Fitting an antibody to the helices of profilin

This site on profilin, an actin-binding protein here taken from Sauria, poses a problem of mixed chemistry. Aromatic rings, proline and methionine lie among acids and bases on a largely helical surface, and a binder must compensate for any water it strips from them. Our binder is an antibody Fv. Every structure and binding effect below is a computed prediction, not a measurement.

Target: MSGWAPYVETLLADGTCQDAAIVGYRDTPAVWAAAPGKTFANITAAEVSALVGKERGPLLVNGLTLGGLRCSVIRDSLLVEGEHSMDLRTKSAAGAPTFNITATITNKTIVLVMGKEGVHGGCVNKKCYEMANHLRRSQY

Starting Fv: VH: QVQLVQSGAEVKKPGASVKVSCKAFGYTFTDYAIHWVRQAPGQGLEWVGWINPDNGITRYAQKFQGRVTMTRDTSISTAYMELSRLRSDDTAVYYCARATKKRFLILESWGQGTMVTVSS VL: DIQMTQSPSSVSASVGDRVTIACQASQYIGTSLNWYQQRPGKAPQLLIYKATNLQSGVPSRFSGSGSGTDFTLTINSLQPEDFATYYCQQYYFLSVTFGGGTKLEIK

A model of the two together, with the target as the first chain:
Amino acid sequence: MSGWAPYVETLLADGTCQDAAIVGYRDTPAVWAAAPGKTFANITAAEVSALVGKERGPLLVNGLTLGGLRCSVIRDSLLVEGEHSMDLRTKSAAGAPTFNITATITNKTIVLVMGKEGVHGGCVNKKCYEMANHLRRSQY
Amino acid sequence: QVQLVQSGAEVKKPGASVKVSCKAFGYTFTDYAIHWVRQAPGQGLEWVGWINPDNGITRYAQKFQGRVTMTRDTSISTAYMELSRLRSDDTAVYYCARATKKRFLILESWGQGTMVTVSS
Amino acid sequence: DIQMTQSPSSVSASVGDRVTIACQASQYIGTSLNWYQQRPGKAPQLLIYKATNLQSGVPSRFSGSGSGTDFTLTINSLQPEDFATYYCQQYYFLSVTFGGGTKLEIK
Repeated sequence: MSGWAPYVETLLADGTCQDAAIVGYRDTPAVWAAAPGKTFANITAAEVSALVGKERGPLLVNGLTLGGLRCSVIRDSLLVEGEHSMDLRTKSAAGAPTFNITATITNKTIVLVMGKEGVHGGCVNKKCYEMANHLRRSQY
Repeated sequence: QVQLVQSGAEVKKPGASVKVSCKAFGYTFTDYAIHWVRQAPGQGLEWVGWINPDNGITRYAQKFQGRVTMTRDTSISTAYMELSRLRSDDTAVYYCARATKKRFLILESWGQGTMVTVSS
Repeated sequence: DIQMTQSPSSVSASVGDRVTIACQASQYIGTSLNWYQQRPGKAPQLLIYKATNLQSGVPSRFSGSGSGTDFTLTINSLQPEDFATYYCQQYYFLSVTFGGGTKLEIK
């Protein structure tokens, strides 16, 4: 999936985000590209299946994991026509920083972006949403 | 080593289309994005768009949306730019350029350019 | 779209001079900026990427600085081959915009 690595680099290029990934969720879910050595590189097929699963209630109540990292759901419109986005926040031990994450879904992909400490969720959401729009226009 | 060789000069009438080719040598074609940049006589550089040869995804400058199509043939390591409904202000040298592997918006290697003249 | 404004549009200088060329973005672009040199009749060549990084094979008399919206290309001790047109180029996110160019002429 070497052709997808530049999309991750583009998401990270301005220095506001610490992690990013492009994930395939159809047929056999897999990470197509992710920041090397970061959390999203470790996302499993089971985690992808849970993220796109039709049952949204357990996600809102119990959260989910991405690359083994526990996250709470802030807003879930991932499977809502015309919205296709989901905002999450990492969980951490007391005193450790938490980070904002946005997931957006396209016909073939999920785009994931995690902000650095102190980066507002709206900034992360906008970046993720703009990438997803680009991919949708190219029928991905 | 890395070389991009473009097709020859074209003369077209207004309303016609032109298709410029860019053949890549010396590297794995599908690993690097190809950009198209034009330059009207005596003027500056103007970005037209890019294509990812691995997956075929494109992005075009808003000015050219609806008139430009970028394609590639991976079997012959060649990228194409087709511009339709030509008008006199499309007269320019059209360059292809290869991006770097990890940062596909940094234009590292350039073709020799193709002059496209649109005259009534 | 992000506009890139270069100044000056042209500059006259002598061999050995120090020249600075400015580039300003219409919005924040971080360090997502490249510089290109174009000699007459030739394709452009990459000089500086990511605002400050010198491309392989480019002489050390070239340097780039800046971040955010204001960027500078500096040429120390001009050589005859440096008389060319210089372009900045932003690549914030997925799009590209070039500056209008700065023509460097021999005095």

H: and L: mark heavy- and light-chain residues, numbered sequentially along each chain. Unprefixed residues belong to profilin. Each mutant is built from, and compared with, the best design so far, called the incumbent.

1. Problem: Classify the predicted effect of H:D54G/H:F104K on binding as increased, decreased, or unchanged. Solution: Decreased, sharply. In the incumbent, H:D54 in CDR-H2 hydrogen-bonds to the G3 backbone, and H:F104 in CDR-H3 rests against P6 and Y7. The mutant cannot be placed reliably on profilin. A charge beside those rings is plausibly costly, but either mutation could be responsible.

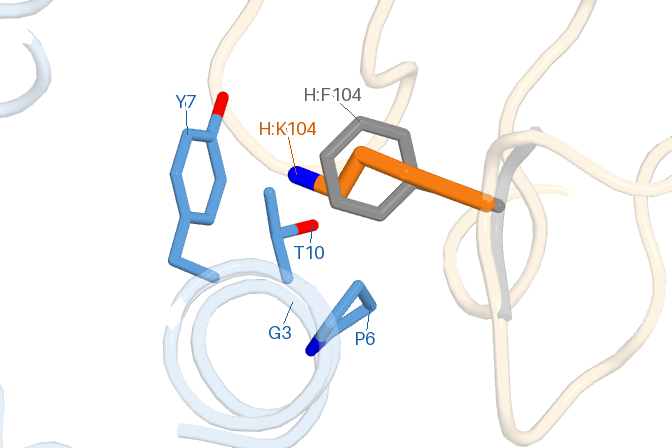
H:F104K is overlaid on the incumbent's pose near P6 and Y7, with the old side chain gray, the new one orange and profilin residues blue. Dashes in these pictures mark polar contacts in a single prediction; only those that persist from model to model count as bonds in the text.

2. Problem: Any binding penalty from H:I57P? Solution: Yes, a large predicted penalty. This CDR-H2 isoleucine nestles among W4, Y7, H134, S138 and Y140, bridging both ends of profilin's chain. With proline, no dependable binding mode emerges, perhaps because it has less reach and constrains the backbone.

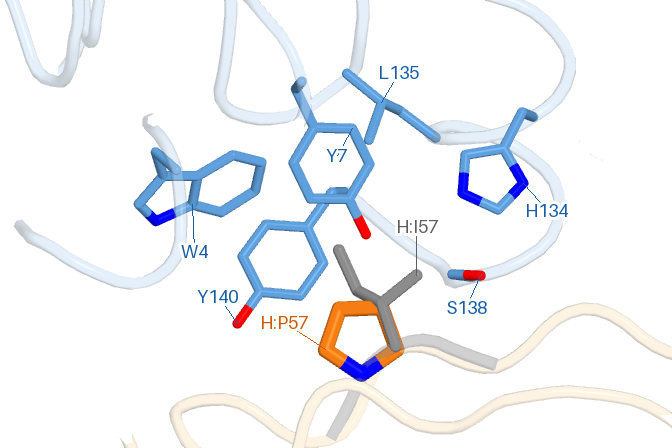
H:I57P is overlaid on the incumbent's pose among W4, Y7, H134 and Y140.

3. Problem: After H:N52Y/H:T58N/H:K102Y, does the Fv bind more or less avidly? Solution: Far less avidly, the prediction suggests. H:N52 in CDR-H2 hydrogen-bonds to the G3 backbone, whereas H:T58 and H:K102 only graze profilin. Tyrosine may be too bulky to replace that asparagine, but the mutant's placement is uncertain and the mutations' effects cannot be separated.

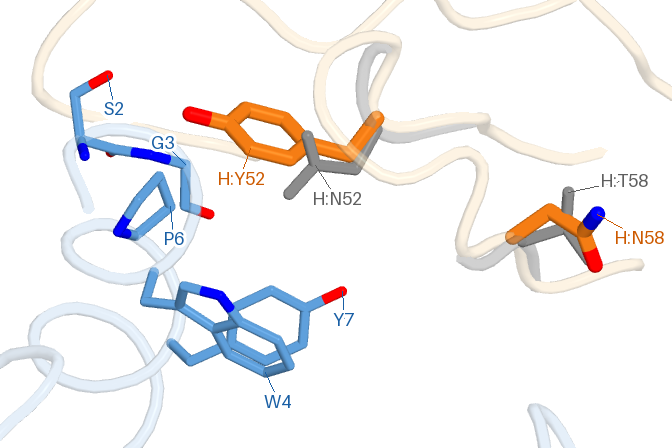
H:N52Y/H:T58N is overlaid on the incumbent's pose, with G3, W4 and Y7 drawn.

4. Problem: Is predicted binding increased, decreased, or unchanged by H:K101H/L:S32D/L:F93L? Solution: Greatly decreased. L:F93 in CDR-L3 lies against T10, E130 and M131, while H:K101 merely brushes P6, and L:S32 brushes A13. Losing the ring or adding an acid near D14 could hurt, though there is no trustworthy mutant complex to inspect.

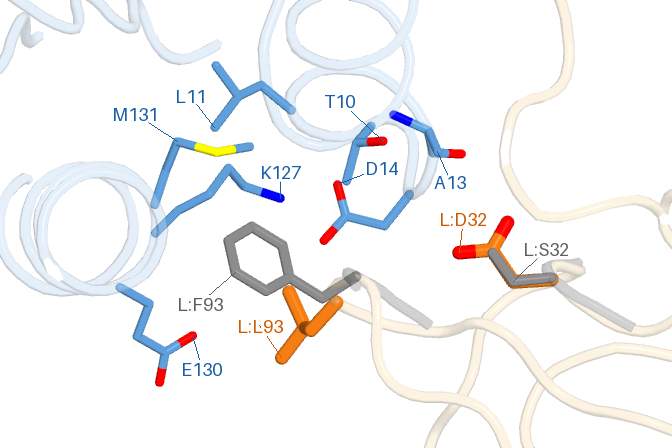
L:S32D/L:F93L is overlaid on the incumbent's pose near T10, A13, D14 and M131.

5. Problem: Any binding penalty from L:L94S? Solution: Yes, a heavy one is predicted. The CDR-L3 leucine fits against T10, M131 and H134. Small, polar serine probably leaves that space unfilled, which would explain why the mutant finds no clear seat.

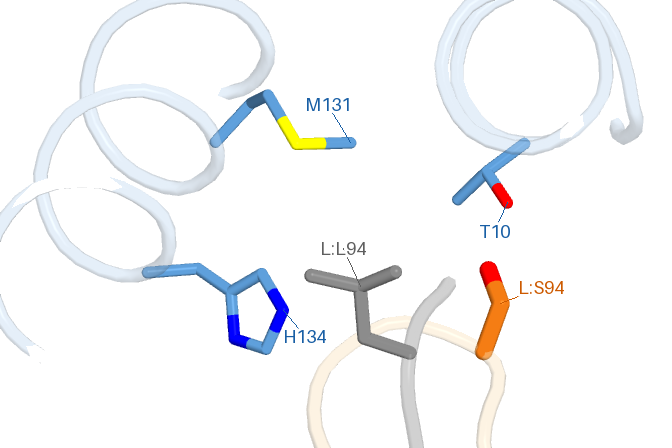
L:L94S is shown beside T10, M131 and H134.

6. Problem: After H:F104M/L:F93H, is profilin bound more or less avidly? Solution: Much less avidly, as modelled. The phenylalanines that meet P6 and Y7 on one side, and T10, E130 and M131 on the other, go together, and the docking becomes uncertain. Methionine stays nonpolar while histidine adds polarity, so L:F93H is a reasonable but unproven suspect.

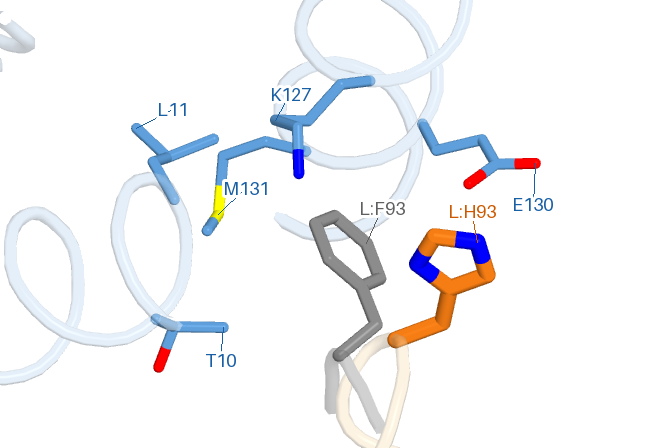
L:F93H is overlaid on the incumbent's pose near T10, E130 and M131.

7. Problem: Classify the computed effect of H:R103K/L:F93I on binding. Solution: Decreased, steeply. H:R103 in CDR-H3 leans on E9, and lysine preserves its charge. Isoleucine keeps L:93 nonpolar but lacks the flat face that met T10, E130 and M131. Shape may therefore matter, although two mutations and an unresolved complex leave the cause open.

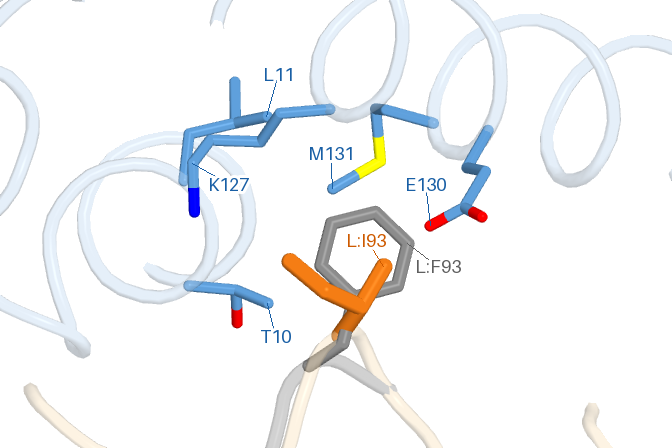
L:F93I is shown beside T10, E130 and M131.

8. Problem: Any binding penalty from H:N55P? Solution: None; it's a predicted bonus, and this mutant becomes the incumbent. The CDR-H2 asparagine touched W4, whereas proline touches both W4 and Y140. A compact nonpolar group against these aromatics apparently outweighs neighbouring H:D54 losing its hydrogen bond and packing with G3.

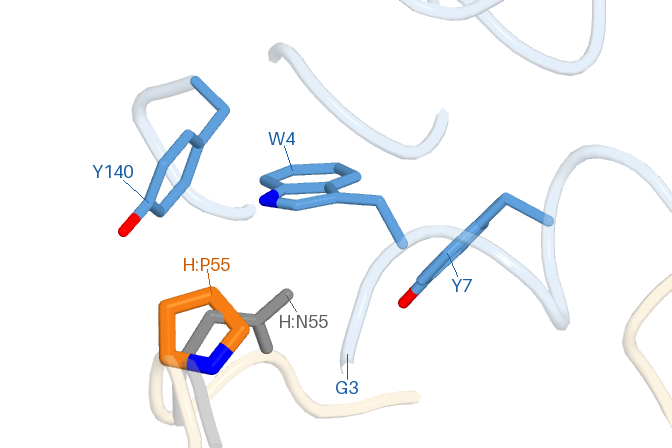
H:N55P is shown beside W4 and Y140.

9. Problem: After H:F104Q, does the Fv bind more or less avidly? Solution: Far less avidly, by prediction. Phenylalanine covered P6 and Y7, and with glutamine no convincing complex forms. This lone mutation suggests that even an uncharged polar group suits the patch poorly.

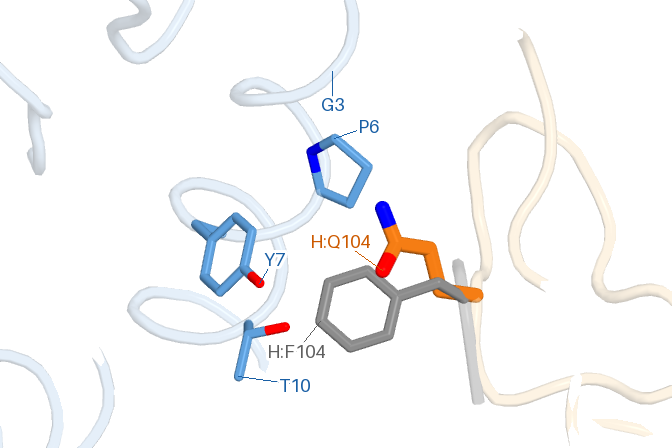
H:F104Q is overlaid on the incumbent's pose near P6 and Y7.

10. Problem: Classify the predicted effect of H:D54G/H:R103S on binding. Solution: Increased, so both mutations are kept. In the incumbent, H:D54 only skims G3, and H:R103 forms a salt bridge with E9. Afterwards glycine has no lasting contact and serine just brushes P6. The contacts do not explain the gain, but the salt bridge is evidently dispensable here.

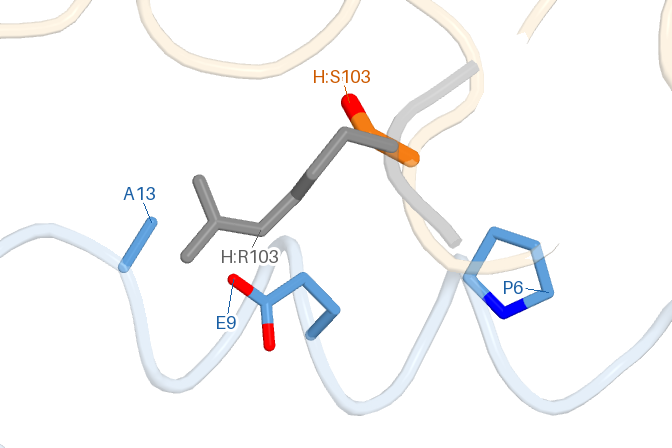
H:R103S is shown with P6, E9 and A13.

11. Problem: Any binding penalty from H:F104K alone? Solution: Yes, a severe predicted penalty. Removing the ring from P6 and Y7 again leaves the Fv without a reliable placement. Since the incumbent already carries H:G54, lysine alone is responsible, probably because its charge is expensive to bury.

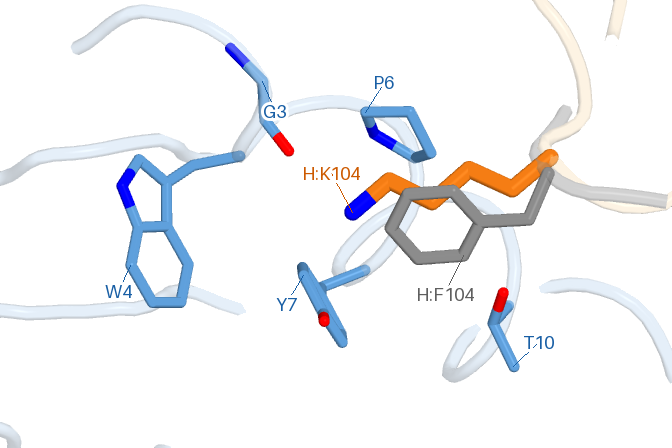
H:F104K is overlaid on the incumbent's pose near W4, P6 and Y7.

12. Problem: After H:N52S/H:S103Y, is profilin bound more or less avidly? Solution: Less avidly, it seems from the modelling. H:52 trades its hydrogen bond to the G3 backbone for a hydrogen bond and packing with Y7. H:103 goes from grazing P6 to grazing E9, which H:K102 now contacts. Meanwhile H:W50 and H:I57 lose Y7, and the H:P55 backbone loses a hydrogen bond to Y140. The new contacts apparently fail to repay this disturbance of CDR-H2.

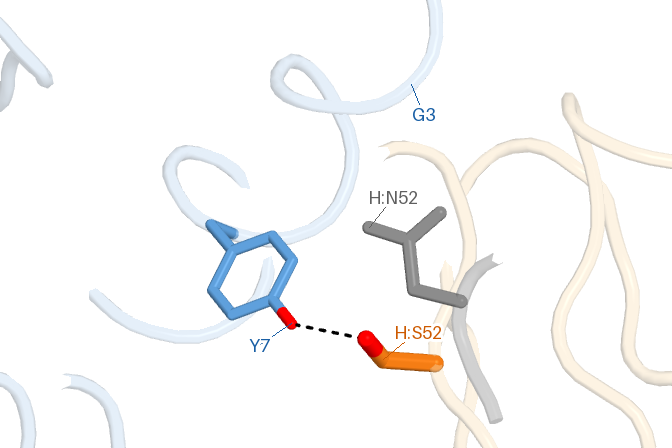
H:N52S is shown beside G3 and Y7.

13. Problem: Is computed binding increased, decreased, or unchanged by L:S32L? Solution: Increased, and the mutation is carried forward. The CDR-L1 serine made no persistent contact, but leucine reaches A13. Covering alanine's methyl group likely extends the nonpolar interface at its rim.

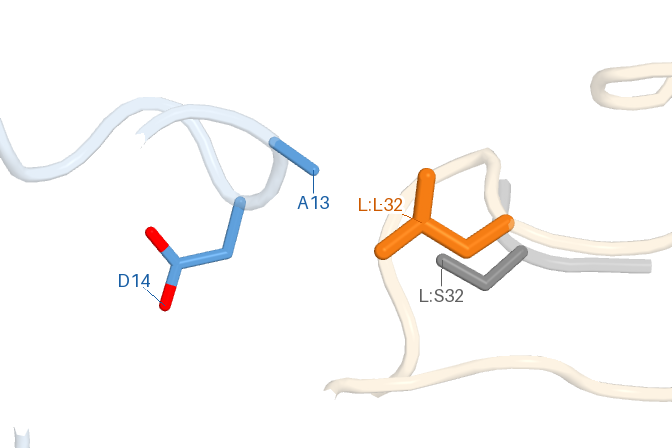
L:S32L is shown beside A13 and D14.

14. Problem: Any binding penalty from H:W50F/H:P55A/H:F104L? Solution: None; a bonus is predicted, and all three join the incumbent. In CDR-H2, H:F50 keeps H134 but gives up Y7, and H:A55 keeps Y140 but gives up W4. H:L104 still covers P6 and Y7, so an aromatic ring appears unnecessary there. Elsewhere H:I57 loses Y7, H:R59 gains a hydrogen bond to H134, and L:F93 adds L11 and K127. Smaller nonpolar side chains may let the Fv settle better, but no single mutation can take the credit.

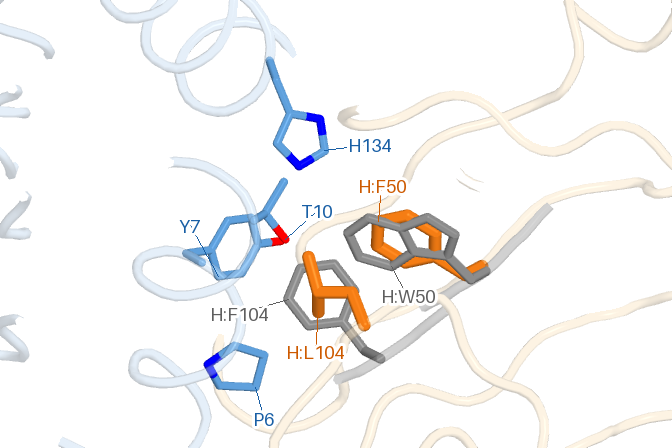
H:W50F/H:F104L is shown with P6, Y7 and H134.

15. Problem: After H:R59T, does the Fv bind more or less avidly? Solution: Less avidly, according to the prediction. This CDR-H2 arginine lies along H134 and hydrogen-bonds to it, despite sitting near positively charged R137. Threonine removes that like-charge pairing and keeps a hydrogen bond, but loses the packing. H:F50 also loses H134, and H:N52 switches its hydrogen bond from G3 to Y7. Arginine's long side chain seems worth the repulsion.

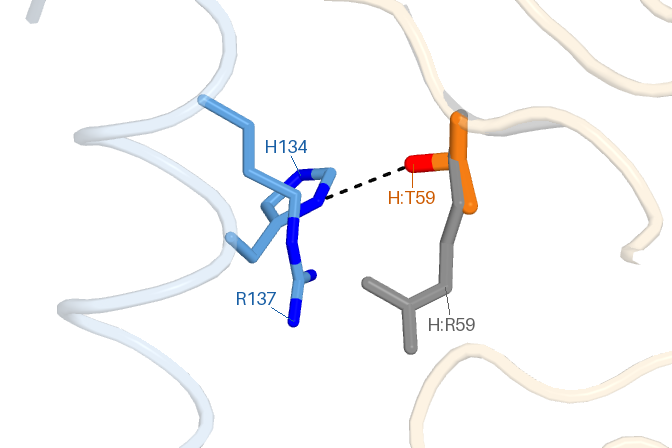
H:R59T is shown beside H134 and R137.

The best design is mutant 14, which carries H:W50F/H:D54G/H:N55A/H:R103S/H:F104L/L:S32L relative to the start. It is predicted to bind far better, with a confidently modelled interface.

Final Fv: VH: QVQLVQSGAEVKKPGASVKVSCKAFGYTFTDYAIHWVRQAPGQGLEWVGFINPGAGITRYAQKFQGRVTMTRDTSISTAYMELSRLRSDDTAVYYCARATKKSLLILESWGQGTMVTVSS VL: DIQMTQSPSSVSASVGDRVTIACQASQYIGTLLNWYQQRPGKAPQLLIYKATNLQSGVPSRFSGSGSGTDFTLTINSLQPEDFATYYCQQYYFLSVTFGGGTKLEIK

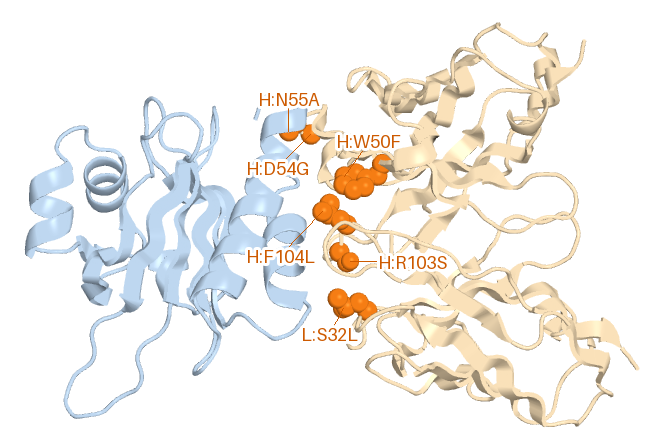
The final complex shows profilin in pale blue, the Fv in pale orange and side chains that differ from the start as orange spheres.

What does profilin want from a binder? The predictions favor well-fitted nonpolar side chains: H:I57 among W4, H134, S138 and Y140; leucine or phenylalanine at H:104 over P6 and Y7; L:L94 against T10, M131 and H134; and L:L32 beside A13 and D14. They also favor keeping L:F93, although it is only ever replaced alongside other mutations.

Around this core, they favor compact proline or alanine at H:55 beside Y140, an aromatic H:50 and the long H:R59 against H134, and hydrogen bonds from H:N52 to the G3 backbone and from the H:T58 backbone to S138. The salt bridge to E9 appears optional. They disfavor polar or charged residues at H:104, serine at L:94, proline at H:57 and threonine at H:59.